The target was an ester cyclase from Actinomycetes.

Target sequence: MADEIKRRVLDVGLDGVIVNLPTRGYTTGLVTRVGEVLGPLAAVGEEESMGGLPQDYRSLYLAYLKCCNEHDFDGMAAFYTPTIKVNDAAMDPAAVAAQFAPIVSAFPDWHWDMRHLVVDDEYISVHFTVTGTHRGVFQGVEPTGRRVSISEFTLYRVEEGKFAEVWDLAEMGAVLQQISRD

Starting minibinder sequence: SMKNMPLTMLKILKRMAKSGSPDAKEMYRLTLPFMKKEYRKYLKAQLGADNVAAIQAEMEEVFGGN

This is the structural model for those sequences.
Amino acid sequence: MADEIKRRVLDVGLDGVIVNLPTRGYTTGLVTRVGEVLGPLAAVGEEESMGGLPQDYRSLYLAYLKCCNEHDFDGMAAFYTPTIKVNDAAMDPAAVAAQFAPIVSAFPDWHWDMRHLVVDDEYISVHFTVTGTHRGVFQGVEPTGRRVSISEFTLYRVEEGKFAEVWDLAEMGAVLQQISRD
Amino acid sequence: SMKNMPLTMLKILKRMAKSGSPDAKEMYRLTLPFMKKEYRKYLKAQLGADNVAAIQAEMEEVFGGN
């Protein structure tokens, strides 16, 4: 029984971002606040978009990463194009950012530590060590107090100072494995 | 979630690494084990566990030669 449950959880690892089924975070108030919070950040990215794209991409990404680590989903959504694709599927920007809500609820200290950043043409490629402490229910598992550490690789295609496509590989199956071990 | 996502990401990372950047080559090297693992999960879902030989052949065709 336990081995079968563990196996099923590990097999879901590629679609780790999708584990956010119960929460969308997409509300009328949230969308309104996103427009108010993110205007200054978009202006920073756009001032360099025509003449200095590679140099701007590092600054753009560091601003985005700051929002991620603050768990500022409204801030994150403003970095996306309206027609953003995530893992080849079109999504609303607010829905993309809201997928992190169940993760940060279960791991309030969820943190992306950037290990590598590569810029080439319109692409940004990033490698993270991601950590957290299990303080809330995650995929039916009650809080264990255990710390997790996983790898995540993300590739972005930038279009006019915003992310138009994202490909994400996170070891989400390893999270369940680490909170279930003795 | 597109089942071909690991291959799309791999193709772009390969192109970046072929441009000669040491950092891009290192990113590709670090990412490759994850890509192999996730693509194997995809093949198991498509072909079923009983098709081990077909899965192994596809993995060698896509990732062979490291």

All structures and outcomes described here were predicted by a computational model, and none was verified by experiment.

## Mutant 1: R15Y

Arg15, in the binder's first helix, formed a salt bridge with target Asp121 and leaned against Tyr123. With tyrosine in its place, the design was predicted to bind far more weakly than its parent, the starting design. The mutant could not be placed reliably on the target. Losing the charge pair was a plausible cause, since tyrosine has no positive charge to offer an aspartate.

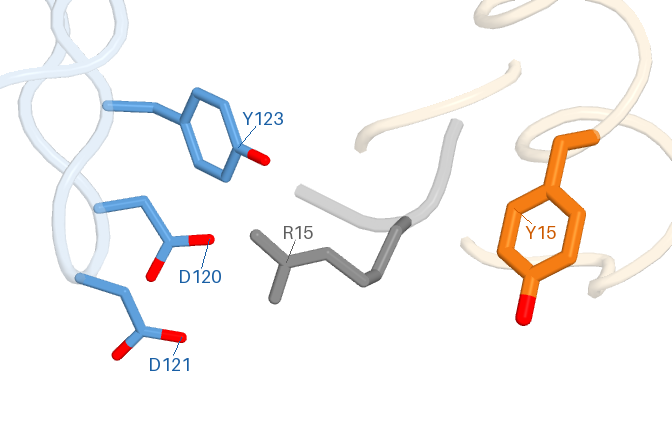
R15Y laid onto the parent's pose, with the old side chain in gray, the new one in orange, and target Asp120, Asp121 and Tyr123 in blue. Dashes in these pictures mark polar contacts in a single prediction; the text follows the consensus of the predictions, so the two can differ.

## Mutant 2: I12D

Binder Ile12, which nestled against target Tyr123, Leu155 and Trp167, became aspartate. This mutation was predicted to be strongly deleterious. The binder adopted a different pose, in which Asp12 hydrogen-bonded to target His127 and Ser151 and touched Phe153. Burying a carboxylate in the original hydrophobic patch was probably too costly, and the new hydrogen bonds did not appear to compensate.

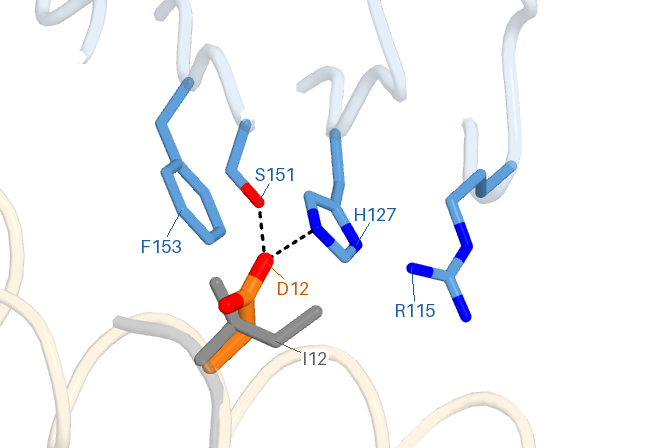
I12D with target Arg115, His127, Ser151 and Phe153, the parent laid onto the new pose.

## Mutant 3: M35E

In the binder's second helix, Met35 rested on target Leu169. Changing it to glutamate gave a much poorer predicted binder. No dependable pose emerged, but a charged group would likely be a poor partner for leucine's hydrocarbon side chain.

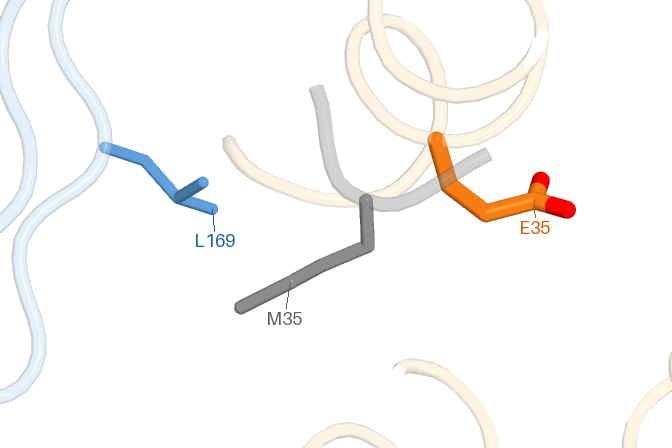
M35E laid onto the parent's pose, with target Leu169.

## Mutant 4: M16I

Isoleucine replaced binder Met16, which reached target Asp120 and Tyr123. The mutant came out behind in the prediction. Ile16 kept only the Asp120 contact, the pose shifted, and binder Phe34 lost touch with target Ser151. Although both side chains are hydrophobic, isoleucine is shorter and branches near the backbone, so it may have lacked the necessary reach.

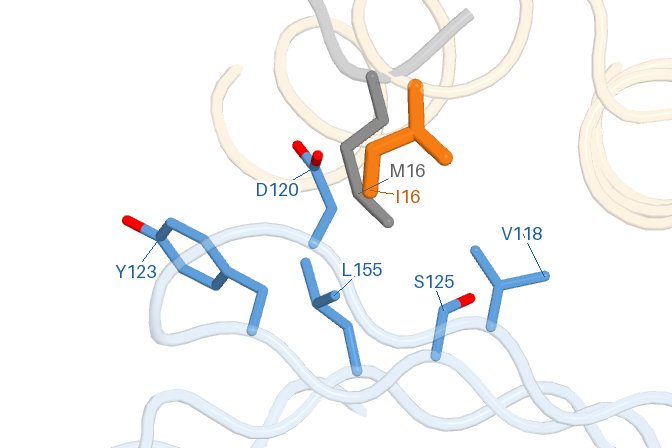
M16I with target Val118, Asp120, Tyr123, Ser125 and Leu155.

## Mutant 5: M9I

The same substitution was made at binder Met9, which lay across target Phe153, Thr154, Leu155 and Trp167. Predicted binding was much weaker. In a shifted pose, Ile9 touched target Trp167 and Leu169, while binder Met5 and Phe34 parted from target Asn87 and Ser151, respectively. Methionine's long, flexible chain probably fitted against the target's strands in a way isoleucine could not.

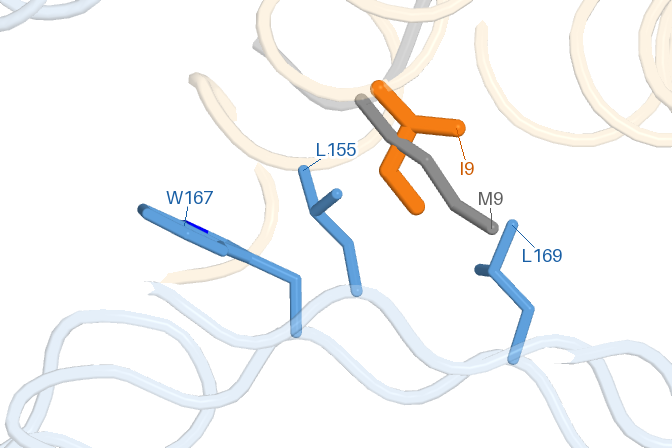
M9I with target Leu155, Trp167 and Leu169, the parent laid onto the new pose.

## Mutant 6: L13D

Binder Leu13 only grazed target Ser125 and Leu155. Its mutation to aspartate was predicted to be deleterious. Asp13 gained a hydrogen bond to Ser125, and a shift in pose brought binder Glu26 against target His116. However, binder Met5 left target Asn87, and binder Ile12 left target Trp167. The hydrogen bond probably did not repay the cost of placing a charge beside a hydrophobic patch.

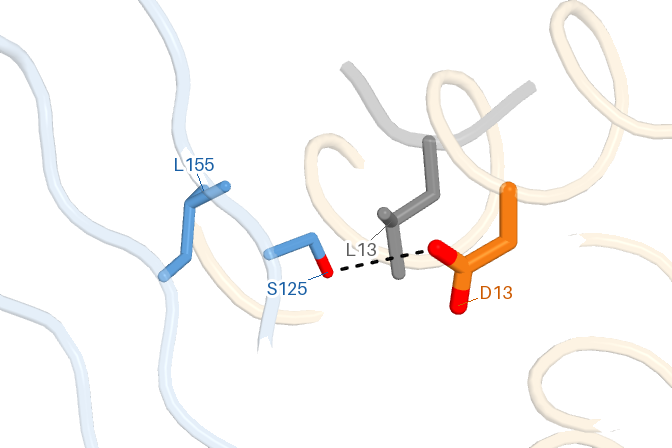
L13D with target Ser125 and Leu155.

## Mutant 7: M27R+E38I

Binder Met27, spread over target His116, Val118, Ser125, Val126, His127 and Phe153, became arginine, while binder Glu38, beside target Leu169, became isoleucine. The pair came out far behind in the prediction, leaving the starting design as the parent. The binder's placement was uncertain. Forcing a charge into methionine's snug site seemed the likelier problem, but neither mutation was tested alone.

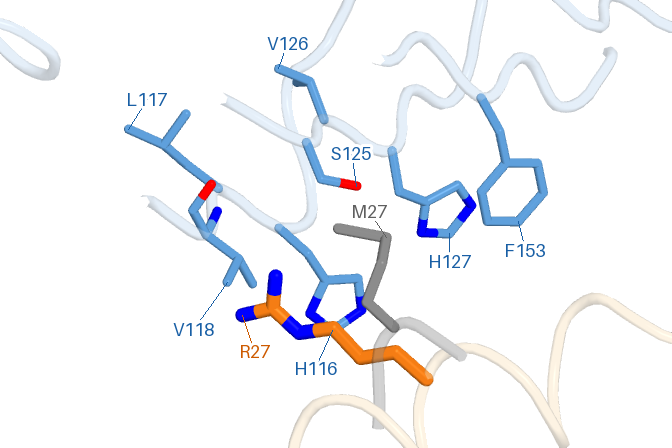
M27R laid onto the parent's pose, with target residues including His116, Val118, His127 and Phe153.

## Mutant 8: M2F

Near the binder's N-terminus, Met2 touched target Asn87. With phenylalanine there, the design was predicted to bind more tightly and became the parent. Phe2 itself made no consistent contact. Instead the pose shifted: binder Pro6 met target Trp167 and Leu169, binder Lys37 formed a salt bridge with target Glu171, and binder Met5 let go of target Asn87 and Trp167. The benefit may therefore have been indirect, arising from how the helices sat.

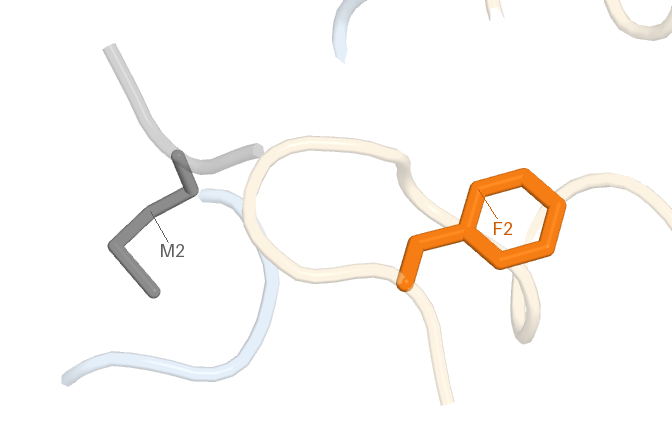
M2F, the parent laid onto the new pose, with no target residue near enough to draw.

## Mutant 9: A24W

Binder Ala24, which just brushed target Val118, was enlarged to tryptophan. The result was a far poorer predicted binder than the M2F parent. It had no reliable pose to inspect, but there may simply have been no room for so large a ring. A light contact does not necessarily mark a cavity waiting to be filled.

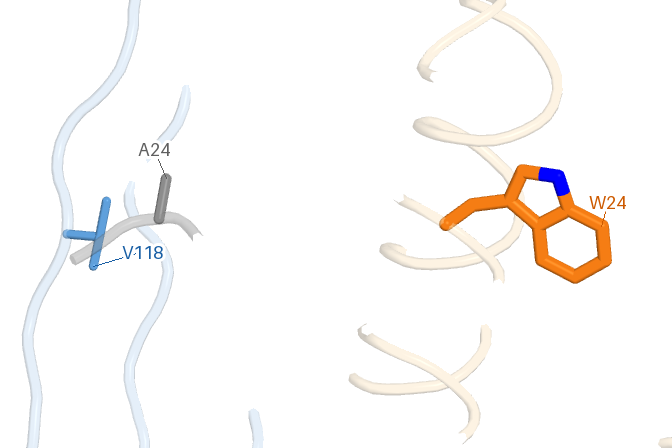
A24W laid onto the parent's pose, with target Val118.

## Mutant 10: L7K+K41L

Binder Leu7 became lysine and binder Lys41 became leucine; neither had been in lasting contact with the target. Together the mutations were predicted to be beneficial, and both joined M2F in the parent. The new side chains also lacked stable contacts, but the pose shifted, returning binder Met5 to target Asn87 and Trp167 and lifting binder Pro6 off Trp167 and Leu169. The contacts did not clearly explain the gain, and neither mutation could be credited alone.

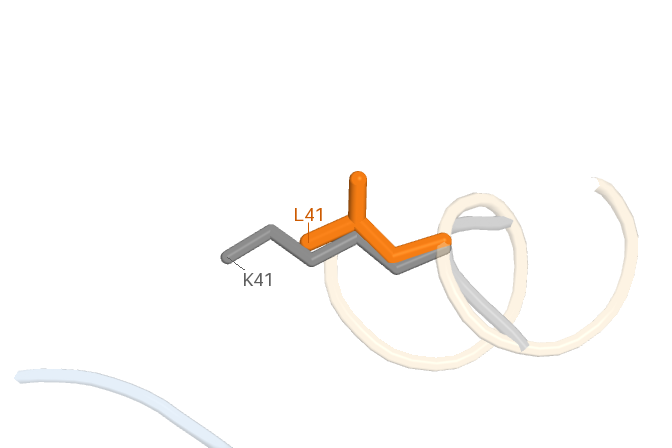
K41L, the parent laid onto the new pose, with no target residue near enough to draw.

## Mutant 11: P6L

Binder Pro6, now without a regular partner on the target, was changed to leucine. This mutant came out ahead in the prediction and was carried forward. Leu6 settled against target Leu169, which binder Met5 ceased to touch, and binder Phe34 gained a contact with target Ala170. The leucine pairing probably helped. Removing proline, which lacks a backbone amide hydrogen, may also have steadied the first helix.

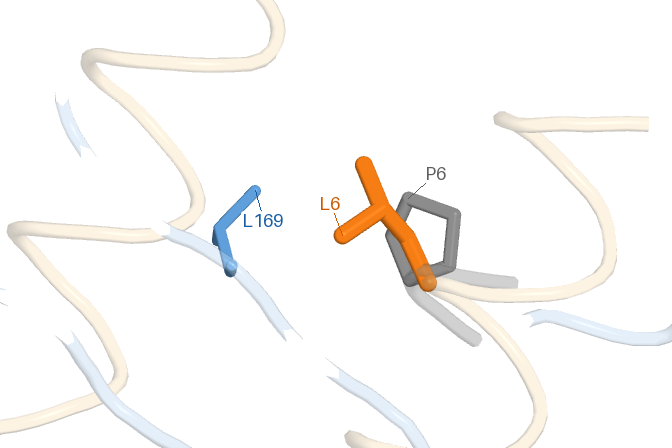
P6L with target Leu169, the parent laid onto the new pose.

## Mutant 12: L30E

Glutamate replaced binder Leu30, which sat against target His116 and Phe153. The mutant was predicted to bind more weakly than the parent. Glu30 still touched Phe153 and hydrogen-bonded to target His116 and His127, and binder Glu26 also reached His116. Elsewhere, binder Met5 lost a backbone hydrogen bond to target Asp88, and binder Glu38 lost contact with target Glu171. Stripping water from the carboxylate may have cost more than its hydrogen bonds returned.

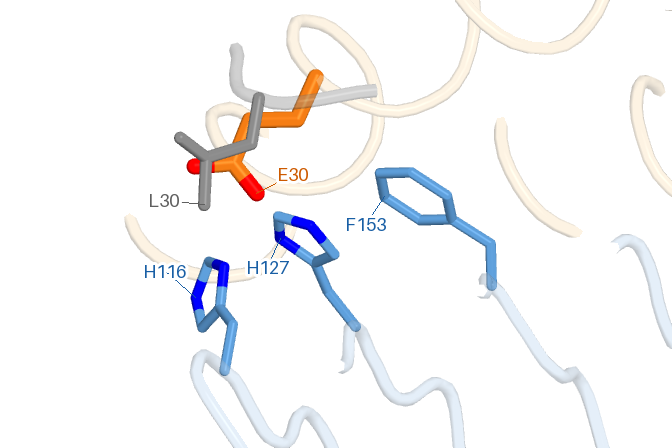
L30E with target His116, His127 and Phe153.

## Mutant 13: M5L

Binder Met5 contacted target Asn87 and Trp167 and made the backbone hydrogen bond to Asp88. Swapping it for leucine was predicted to be roughly neutral, and the parent was kept. Leu5 retained Asn87 and Trp167 without the hydrogen bond, while binder Met9 slipped off target Phe153. Either hydrophobic side chain apparently served at this position.

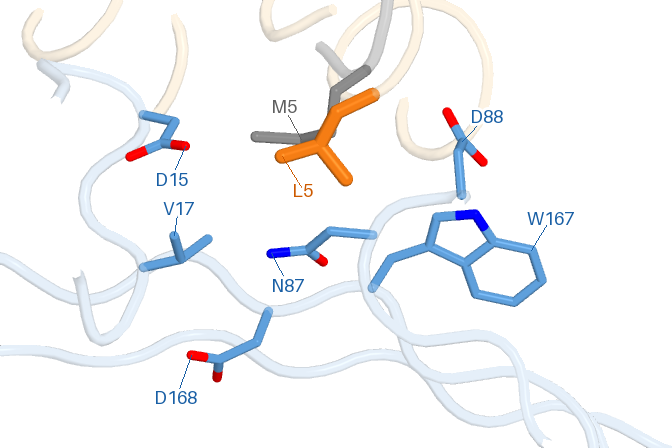
M5L with target residues including Asn87, Asp88 and Trp167.

## Mutant 14: F34W

Binder Phe34, which covered target Ser151, Phe153, Leu169, Ala170 and Glu171, became tryptophan. The mutation was predicted to be severely deleterious. Trp34 kept those neighbors, added target Glu152 and hydrogen-bonded to Glu171, while binder Met16 reached target Ser125. Yet binder Leu30 lost target Phe153, and Glu171 lost both its salt bridge to binder Lys37 and its contact with binder Glu38. The larger ring probably gained its contacts at the expense of the rest of the helix.

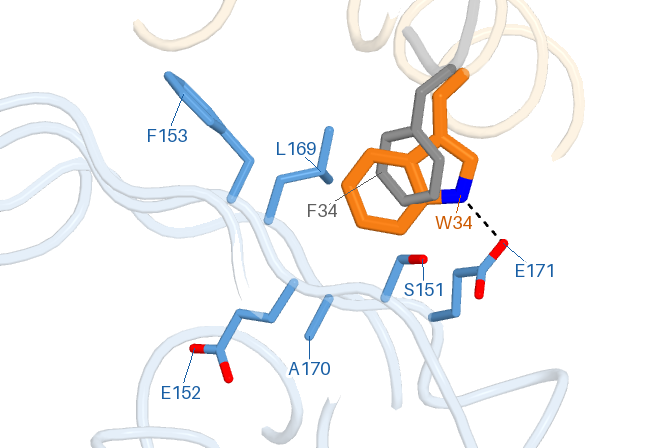
F34W with target Ser151, Glu152, Phe153, Leu169, Ala170 and Glu171.

## Mutant 15: E38Q

Binder Glu38 touched target Leu169 and Glu171, putting two negative charges close together. With glutamine there, the mutant came out about level in the prediction and was not adopted. Gln38 made only a glancing contact with Glu171, so any relief from repulsion may have been offset by lost packing.

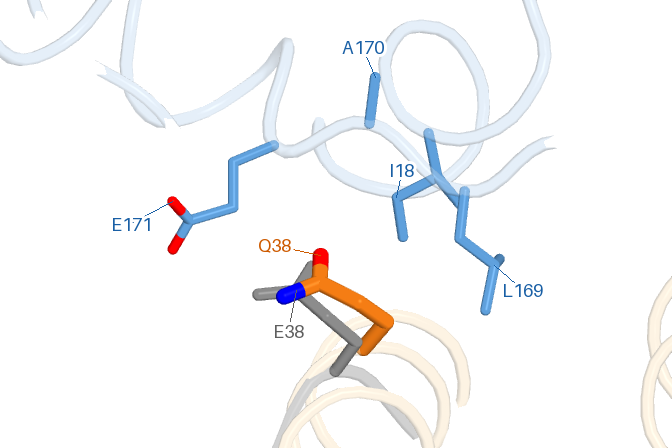
E38Q with target Ile18, Leu169, Ala170 and Glu171.

## The final design

The best design was M2F+P6L+L7K+K41L, a far better predicted binder than the starting design, with a confidently modelled interface. In this complex, binder Phe2 joined Leu6 against target Leu169.

Final sequence: SFKNMLKTMLKILKRMAKSGSPDAKEMYRLTLPFMKKEYRLYLKAQLGADNVAAIQAEMEEVFGGN

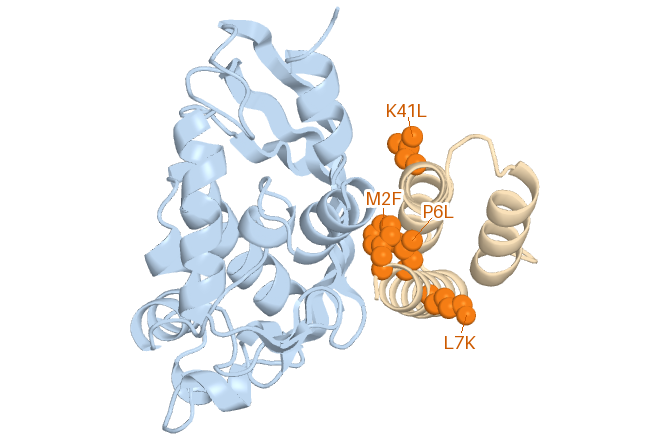
The final complex, with the target in pale blue, the binder in pale orange, and the side chains changed by M2F+P6L+L7K+K41L as orange spheres.

## What this target wants

The predictions favored two helices laying hydrophobic side chains across the target's strands, especially Tyr123, Phe153, Leu155, Trp167 and Leu169. On the binder's first helix, that meant methionine or leucine at position 5, leucine over proline at 6, flexible methionine over isoleucine at 9 and 16, and nonpolar residues at 12 and 13. Phenylalanine was favored at 2. Arginine was preferred to tyrosine at 15, although its salt bridge was not among the final contacts.

On the second helix, the favored design relied on Met27, Leu30, Phe34 and Met35, with Thr31 against target Phe153 and Lys37 paired with target Glu171. Position 38 tolerated glutamate or glutamine. Away from the contacts, binder Lys7 and Leu41 were favored as a pair.

The predictions argued against acidic residues at binder positions 12, 13, 30 and 35, tryptophan at 24 and 34, and possibly arginine at 27. Overall, they favored preserving the hydrophobic fit of both helices over adding hydrogen bonds or bulk at a single site.